Nanobody design against a bacterial MPN domain

The site on this bacterial MPN domain-containing protein posed a mixed chemical problem. Greasy side chains lay among charged ones, beside a strand with exposed backbone hydrogen-bonding groups, so a binder had to cover nonpolar surface without stranding polar atoms. All structures and binding changes here were computed from modelled interfaces, and none was measured.

Target: MDTANALIERQIISIGTLNASLVHPREVFEPAIALRAAGIIAAHNHPSGNVEPSQDDLAITKRLAEAGKIMGIGLTDHVILGKNEFLSFKNKGLI

Starting nanobody: QVQLQESGGGLVQAGGSLRLSCAASGRSISEYAMGWFRQAPGKEREFVAAILGRTGITKYVDSVKGRFTISRDNSKNTVYLEMNSLKPEDTAVYYCGATGEKARVRLDAGGFDYWGQGTQVTVSS

A model of the two together, with the target as the first chain:
């Protein structure tokens, strides 16, 4: 972003290949706080290439959603990137 | 229902560039996962790139990563494919496709419901 102090409506946060036990909300939300974003979209890929949510994916999504509610920076979607498909948590009703 | 019209195809020398456009009407592209596919003679239609309408998240087939860029302009209801560093193996009819955003969006021809007419891209060596 070249414009100082601009409010970003949503910040896409790439988590990479998830290890949910190593992902902490303070690190995920730091860019959104720094940029004064109103929300985040989390995205990550699975090494297998399929998009079925793991238990770790469900747990971290819940944690990020809860943290976002407290901070006023909502988790608007979590998207899993597979080899041949996308999966949206919002559209699946998981957030 | 959404209607799709491709344009921008043509003949180009290897190493050259083209920009394809897919103008949509009837519905907003923000309601769809939008994609580009291509079909070379004697081959099946293959996935090239997609952009999710709500989030703007993109995906590319490996053979075009770093060379092709999918983008959109919601105010013009149009999706683009910027193709750079074109190779003869990129020669194909390119199709714009759309499918409603769902929990899972498959990135093959069977996963898309609406199609344009196609535009020919020919890359000479």

Numbering runs sequentially along each chain, without an antibody scheme. In the starting model, the binder's CDR2 lay over target Ile12, Ile41, Val79 and Phe86, while CDR3 paired with the target backbone from Asn84 to Ser88. A script chose the changes, always applying them to the running best.

Step 1. Leu52Asp, Arg104Phe, Val105Asn and Leu107Thr sent predicted affinity sharply down. No reliable complex emerged, leaving only the old contacts as evidence. Binder Leu52 and Leu107 had rested against target Phe86, and binder Arg104 had formed salt bridges with target Glu52 and Glu85. Putting polar groups against the ring while removing the positive charge probably suited neither surface.

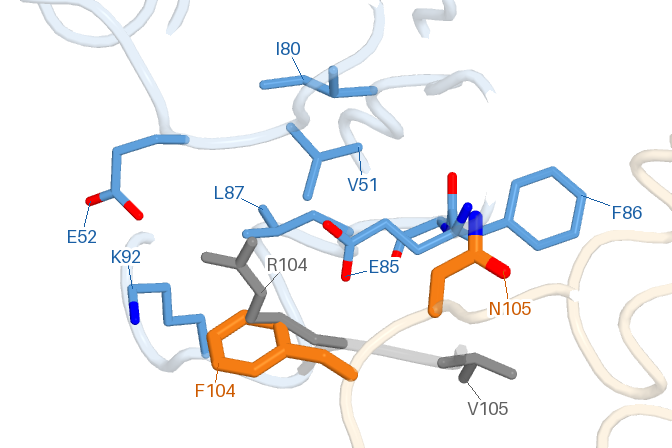
Arg104Phe and Val105Asn laid onto the earlier pose near target Glu52, Glu85 and Phe86, with old side chains gray, new ones orange and target residues blue. Here and below, any dashes link polar atoms that lie close in one sampled model; the discussion ignores those that don't recur across predictions.

Step 2. For the Leu52Tyr, Arg104Tyr and Val105Phe variant, predicted binding strength shrank greatly. The model could not place it with confidence. Tyrosine could not replace the charge of binder Arg104, and the added rings may have crowded target Phe86, whose backbone had paired with binder Val105.

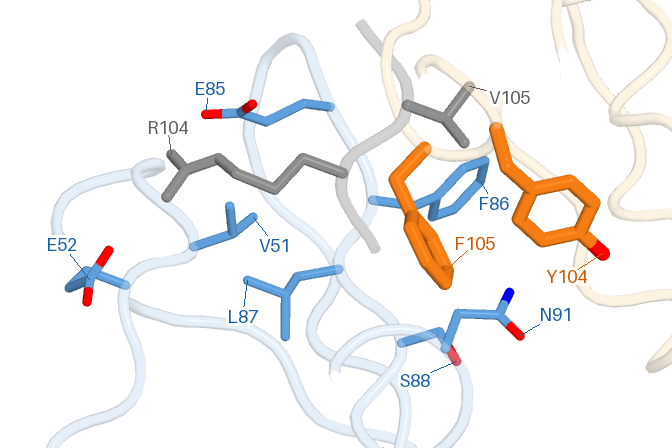
Val105Phe and Arg104Tyr laid onto the earlier pose near target Glu52, Glu85 and Phe86.

Step 3. What Ile57Val, Thr58Phe, Lys59Met and Lys102Ser did to predicted binding was improve it, and this variant became the running best. Binder Val57 kept target Ile12 and Val79 and added Phe86. Binder Met59 gave up lysine's hydrogen bond to the target Gly82 backbone but lay against Leu81, Gly82 and Phe86. On the binder, Phe58 only grazed the target, and Ser102 retained a backbone hydrogen bond to target Asn91. Fuller nonpolar coverage plausibly helped, though no change was isolated.

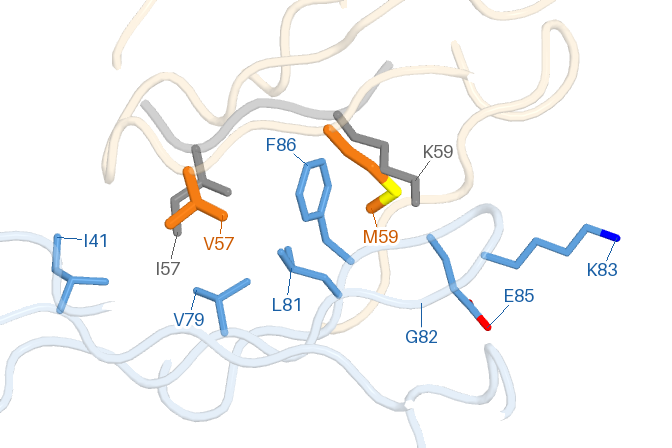
Ile57Val and Lys59Met beside target Val79, Leu81, Gly82 and Phe86.

Step 4. The effect of Thr55Ile, Met59Lys, Glu101Asp and Ser102Leu on predicted target engagement was a large reduction. The binding geometry was unresolved. Lysine returned a charge to where binder Met59 had covered target Leu81 and Phe86, but the starting design had accommodated it. The other changes, near target Ile41 and Asn91, may therefore have contributed.

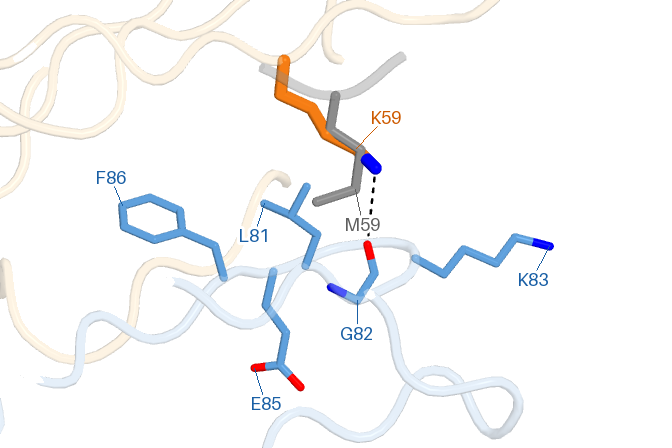
Met59Lys beside target Leu81, Gly82 and Phe86.

Step 5. With Leu52Tyr, Arg54Pro, Gly56Pro and Met59Phe, predicted affinity fell steeply. No dependable placement was found. Binder Arg54 had made a salt bridge with target Asp77 and a backbone hydrogen bond with Arg10. Proline removed that charge, and two prolines could have distorted CDR2 just as larger rings arrived beside target Phe86.

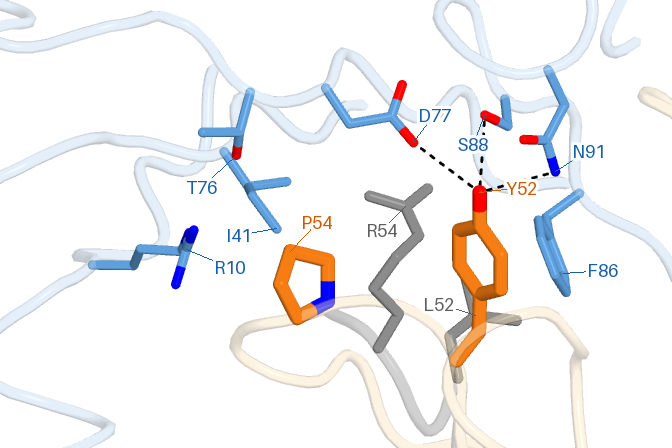
Leu52Tyr and Arg54Pro near target Arg10, Asp77 and Phe86.

Step 6. Leu52Phe, Ala103Val, Val105Ala and Leu107Gly were flagged as a large predicted loss. The resulting complex was too uncertain to interpret. Binder residues 103, 105 and 107 had hydrogen-bonded, backbone to backbone, with target Ser88, Phe86 and Asn84. Such bonds need no particular side chain, but alanine and glycine offered less cover for Phe86 and may have loosened the strand.

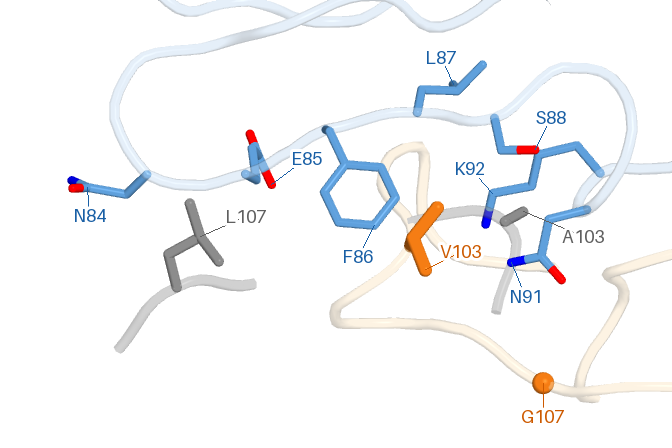
Ala103Val and Leu107Gly along target Asn84, Phe86, Ser88 and Lys92.

Step 7. For Val57Ile, Ala103Val, Arg104Asn and Arg106Trp, modelled binding weakened greatly. The variant settled into no credible arrangement. Neutral asparagine could not maintain binder Arg104's salt bridge to target Glu52, and tryptophan removed another positive charge near Glu85. Isoleucine at binder position 57 had fitted the starting design, making it a less obvious suspect.

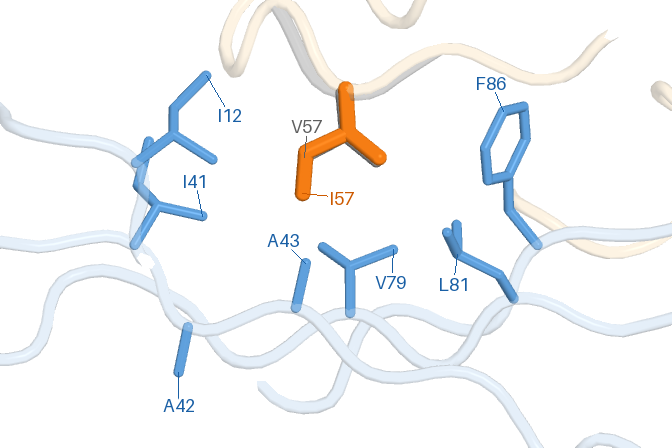
Val57Ile laid onto the earlier pose near target Ile12, Val79 and Phe86.

Step 8. What Phe58Tyr, Ala103Arg and Arg106Lys did to predicted binding was reduce it. Binder Arg103 kept alanine's contacts with target Ser88, Asn91 and Lys92, and binder Lys106 gained a salt bridge to target Glu85. Binder Tyr58 lost only a faint touch on target Leu81. These contacts did not explain the decline, although arginine beside target Lys92 may have been electrostatically unfavorable.

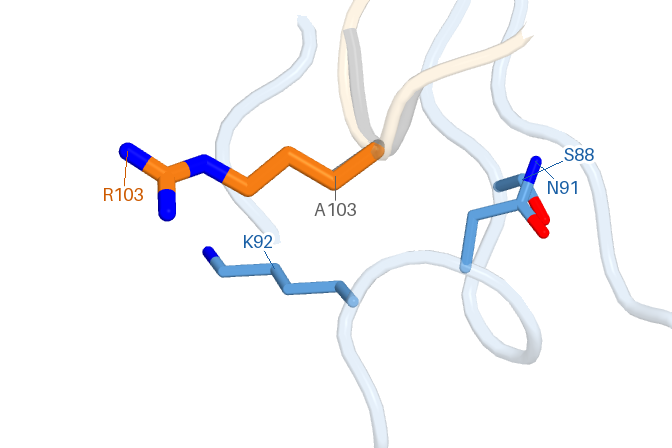
Ala103Arg beside target Ser88, Asn91 and Lys92.

Step 9. Under Leu52Phe, Arg54Thr, Thr55Ser and Ser102Asp, predicted engagement was far below the running best. Binder Thr54 lost the salt bridge to target Asp77, and the backbone hydrogen bond to target Arg10 shifted to binder Ser55, which left target Ile41. Binder Phe52 kept target Phe86 but lost Val79, and binder Leu107 slipped off Phe86. Binder Asp102 added contact with target Asn91, apparently too little to offset the lost charge pair and nonpolar cover.

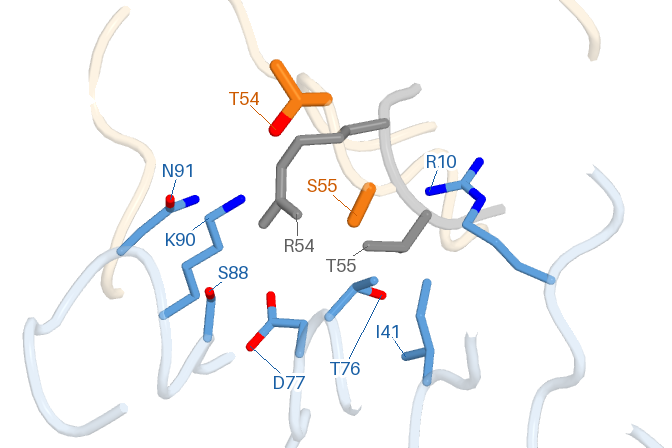
Arg54Thr and Thr55Ser near target Arg10, Ile41 and Asp77.

Step 10. With Thr55Val, Leu107Val, Gly110Ser and Gly111Ala, predicted affinity rose, and all four were carried forward. Binder Val55 met target Ile41 as threonine had, with a methyl replacing the hydroxyl, a plausibly better match. Binder Val107 kept its backbone bond to target Asn84 and its contact with Phe86, while releasing Glu85. Binder Ala50 reached target Phe86, and binder Arg104 left target Val51. Binder positions 110 and 111 made no lasting contact, though replacing glycines might have stiffened CDR3.

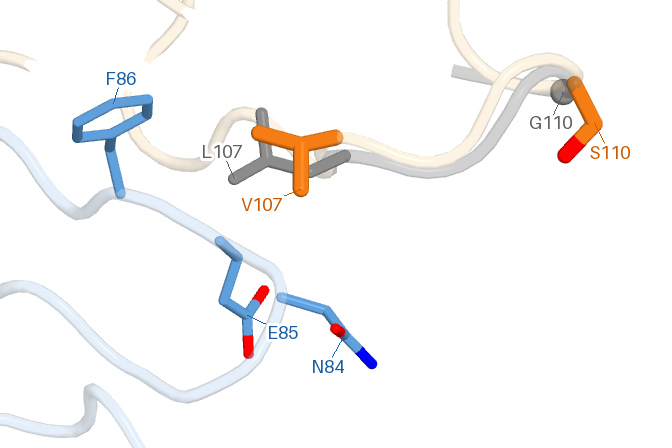
Leu107Val and Gly110Ser, with target Asn84, Glu85 and Phe86.

Step 11. Val57Tyr, Met59Trp, Val107Ile and Asp108Gln brought predicted affinity down. Binder Val57 had contacted target Ile12, Ala43, Val79, Leu81 and Phe86, whereas tyrosine kept only Leu81. Binder Trp59 added hydrogen bonds to the target Gly82 and Lys83 backbone, but binder Leu52 lost target Val79 and binder Arg54 lost its bond to target Arg10. The larger rings seemed to displace CDR2. In CDR3, Ile107 preserved valine's contacts and Gln108 lost a marginal one.

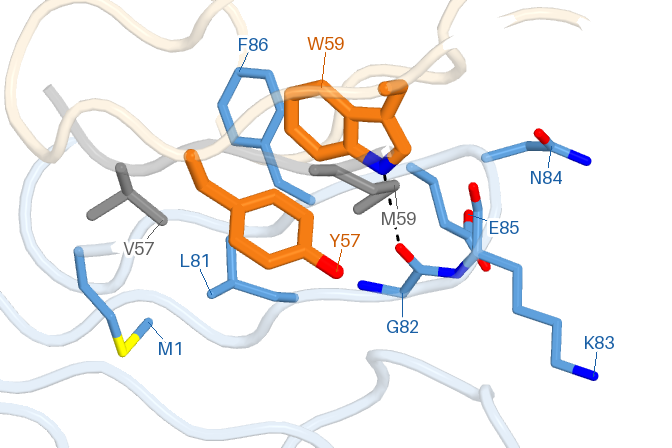
Met59Trp and Val57Tyr near target Leu81, Gly82, Lys83 and Phe86.

Step 12. For the Ser28Thr, Gly53Val and Thr99Val variant, predicted binding strength grew, making it the running best. None of these binder positions touched the target steadily, before or after. Nearby, binder Arg54 gained a hydrogen bond to target Ser88, and binder Glu101 gained one to target Asn91 as binder Ser102 lost its own. Glu101 also approached the like charge of target Asp77. The benefit was presumably indirect, perhaps through loop shape.

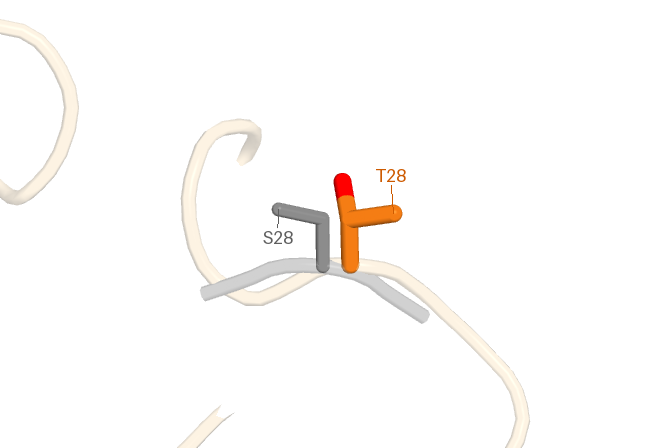
Ser28Thr, with no target residue close enough to be drawn.

Step 13. What Leu52Tyr, Val55Thr and Val57Ile did to predicted binding was reduce it greatly. Binder Tyr52 gained target Ser88 and a hydrogen bond to Asn91 but lost Val79. Binder Ile57 lost target Ala43 and Phe86, while binder Thr55 kept target Ile41 and added Asp77. Binder Met59 left target Leu81, and binder Arg54 lost its bond to target Ser88 and neared the like-charged Lys90. New polar contacts apparently did not repay the disturbed nonpolar fit.

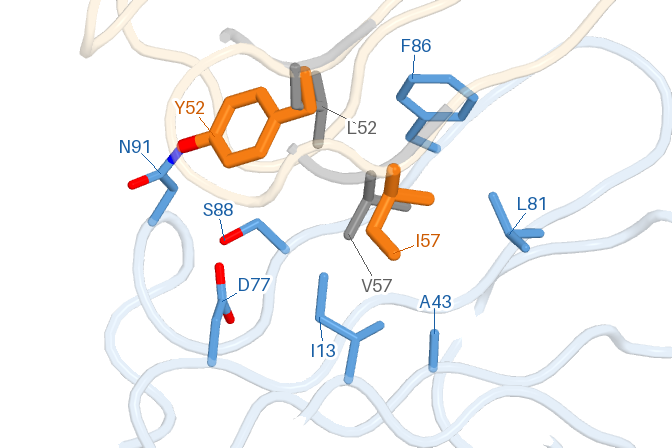
Val57Ile and Leu52Tyr near target Ala43, Leu81, Phe86 and Asn91.

Step 14. The effect of Leu52Lys, Val55Tyr, Ser102Thr and Arg104Phe on predicted engagement was a steep decline. No trustworthy interface was modelled. Lysine brought charge to where binder Leu52 had met target Val79 and Phe86, and tyrosine added bulk by target Ile41. Phenylalanine also ruled out binder Arg104's salt bridges to target Glu52 and Glu85. Any of these could have contributed.

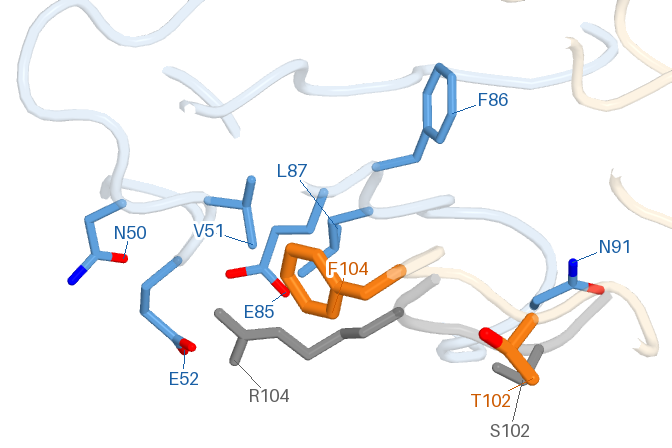
Arg104Phe and Ser102Thr laid onto the earlier pose near target Glu52, Glu85 and Asn91.

Step 15. With Phe58Leu, Glu101Leu, Val105Pro and Val107Ile, predicted affinity fell a long way. The binder's position remained uncertain. Proline lacks an amide hydrogen, so it probably disrupted the pairing of binder position 105 with target Phe86. Leucine also could not reproduce the side-chain hydrogen bonding available to binder Glu101 beside target Asn91.

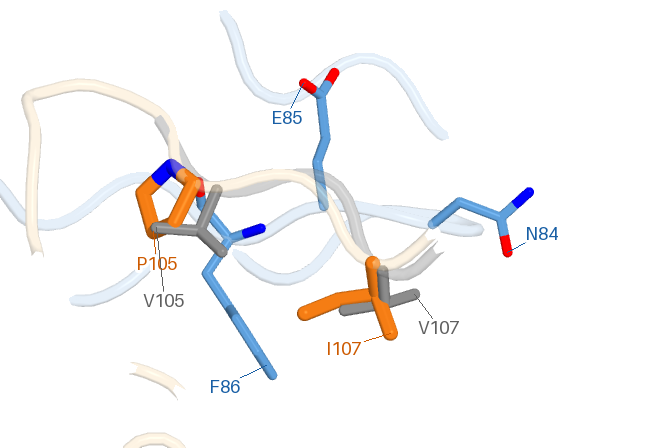
Val107Ile and Val105Pro along target Asn84, Glu85 and Phe86.

Step 16. Leu52Ala, Arg54His, Arg106Tyr and Val107Leu registered a large drop in predicted affinity. The model offered no convincing complex. Alanine was probably too short to span target Val79 and Phe86 as binder Leu52 had. Histidine, shorter than arginine and mostly neutral, was a poor substitute opposite target Asp77, and tyrosine removed a positive charge beside target Glu85.

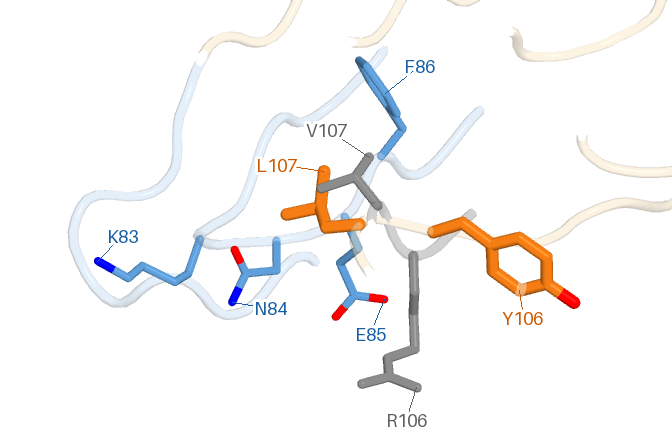
Val107Leu and Arg106Tyr laid onto the earlier pose near target Asn84, Glu85 and Phe86.

Step 17. For Leu52Phe, Gly56Ser, Phe58Val and Val107Lys, computed binding strength shrank severely. No clear binding mode appeared. Binder Gly56 and Phe58 had only brushed the target, whereas Leu52 and Val107 both covered target Phe86. A rigid ring at one position and a charge at the other may have spoiled that fit.

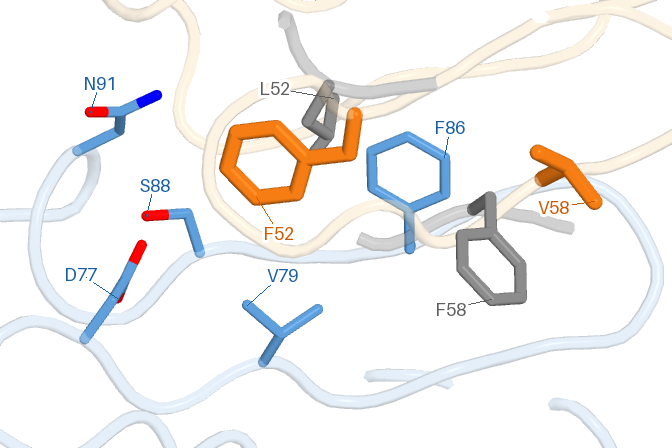
Leu52Phe and Phe58Val near target Val79 and Phe86.

Step 18. What Val57Ala, Ser102Pro, Val105Ser and Val107Thr did to predicted binding was reduce it sharply. The complex could not be modelled reliably. Alanine would fill less of the space binder Val57 had occupied among target Ala43, Val79, Leu81 and Phe86. Proline and two new hydroxyls may also have unsettled CDR3 along the target strand.

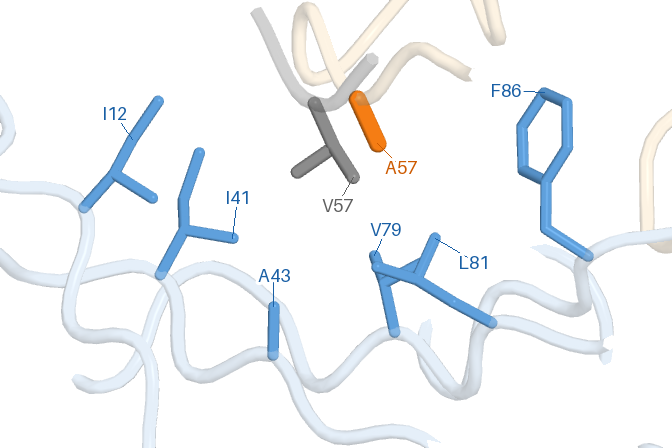
Val57Ala among target Ile12, Val79, Leu81 and Phe86.

The best design overall came from step 12 and carried the changes of steps 3, 10 and 12. Its predicted binding was far better than that of the start, with moderate confidence in the modelled interface.

Final nanobody: QVQLQESGGGLVQAGGSLRLSCAASGRTISEYAMGWFRQAPGKEREFVAAILVRVGVFMYVDSVKGRFTISRDNSKNTVYLEMNSLKPEDTAVYYCGAVGESARVRVDASAFDYWGQGTQVTVSS

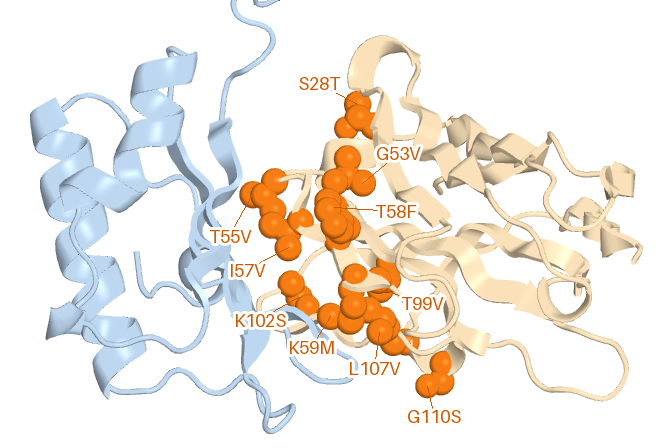
The final complex, with the target pale blue, the binder pale orange and side chains differing from the start as orange spheres.

Because changes always came in groups, preferences at single positions remain inferences. The predictions favored covering target Phe86 and the neighboring Ile41, Ala43, Val79 and Leu81 with modestly sized nonpolar side chains: binder Ala50, Leu52, Val55, Val57 and Met59. They also favored CDR3 backbone pairing through Ala103, Val105 and Val107 with target Ser88, Phe86 and Asn84. Around this core, they favored arginine at binder position 54 for target Asp77, and at 104 for target Glu52 and Glu85.

The predictions argued against replacing Leu52 or either arginine, placing aromatic rings at binder positions 55, 57 or 59, and putting proline, glycine or polar side chains at the paired CDR3 positions. Extra hydrogen bonds did not rescue predicted binding where the nonpolar fit was disturbed.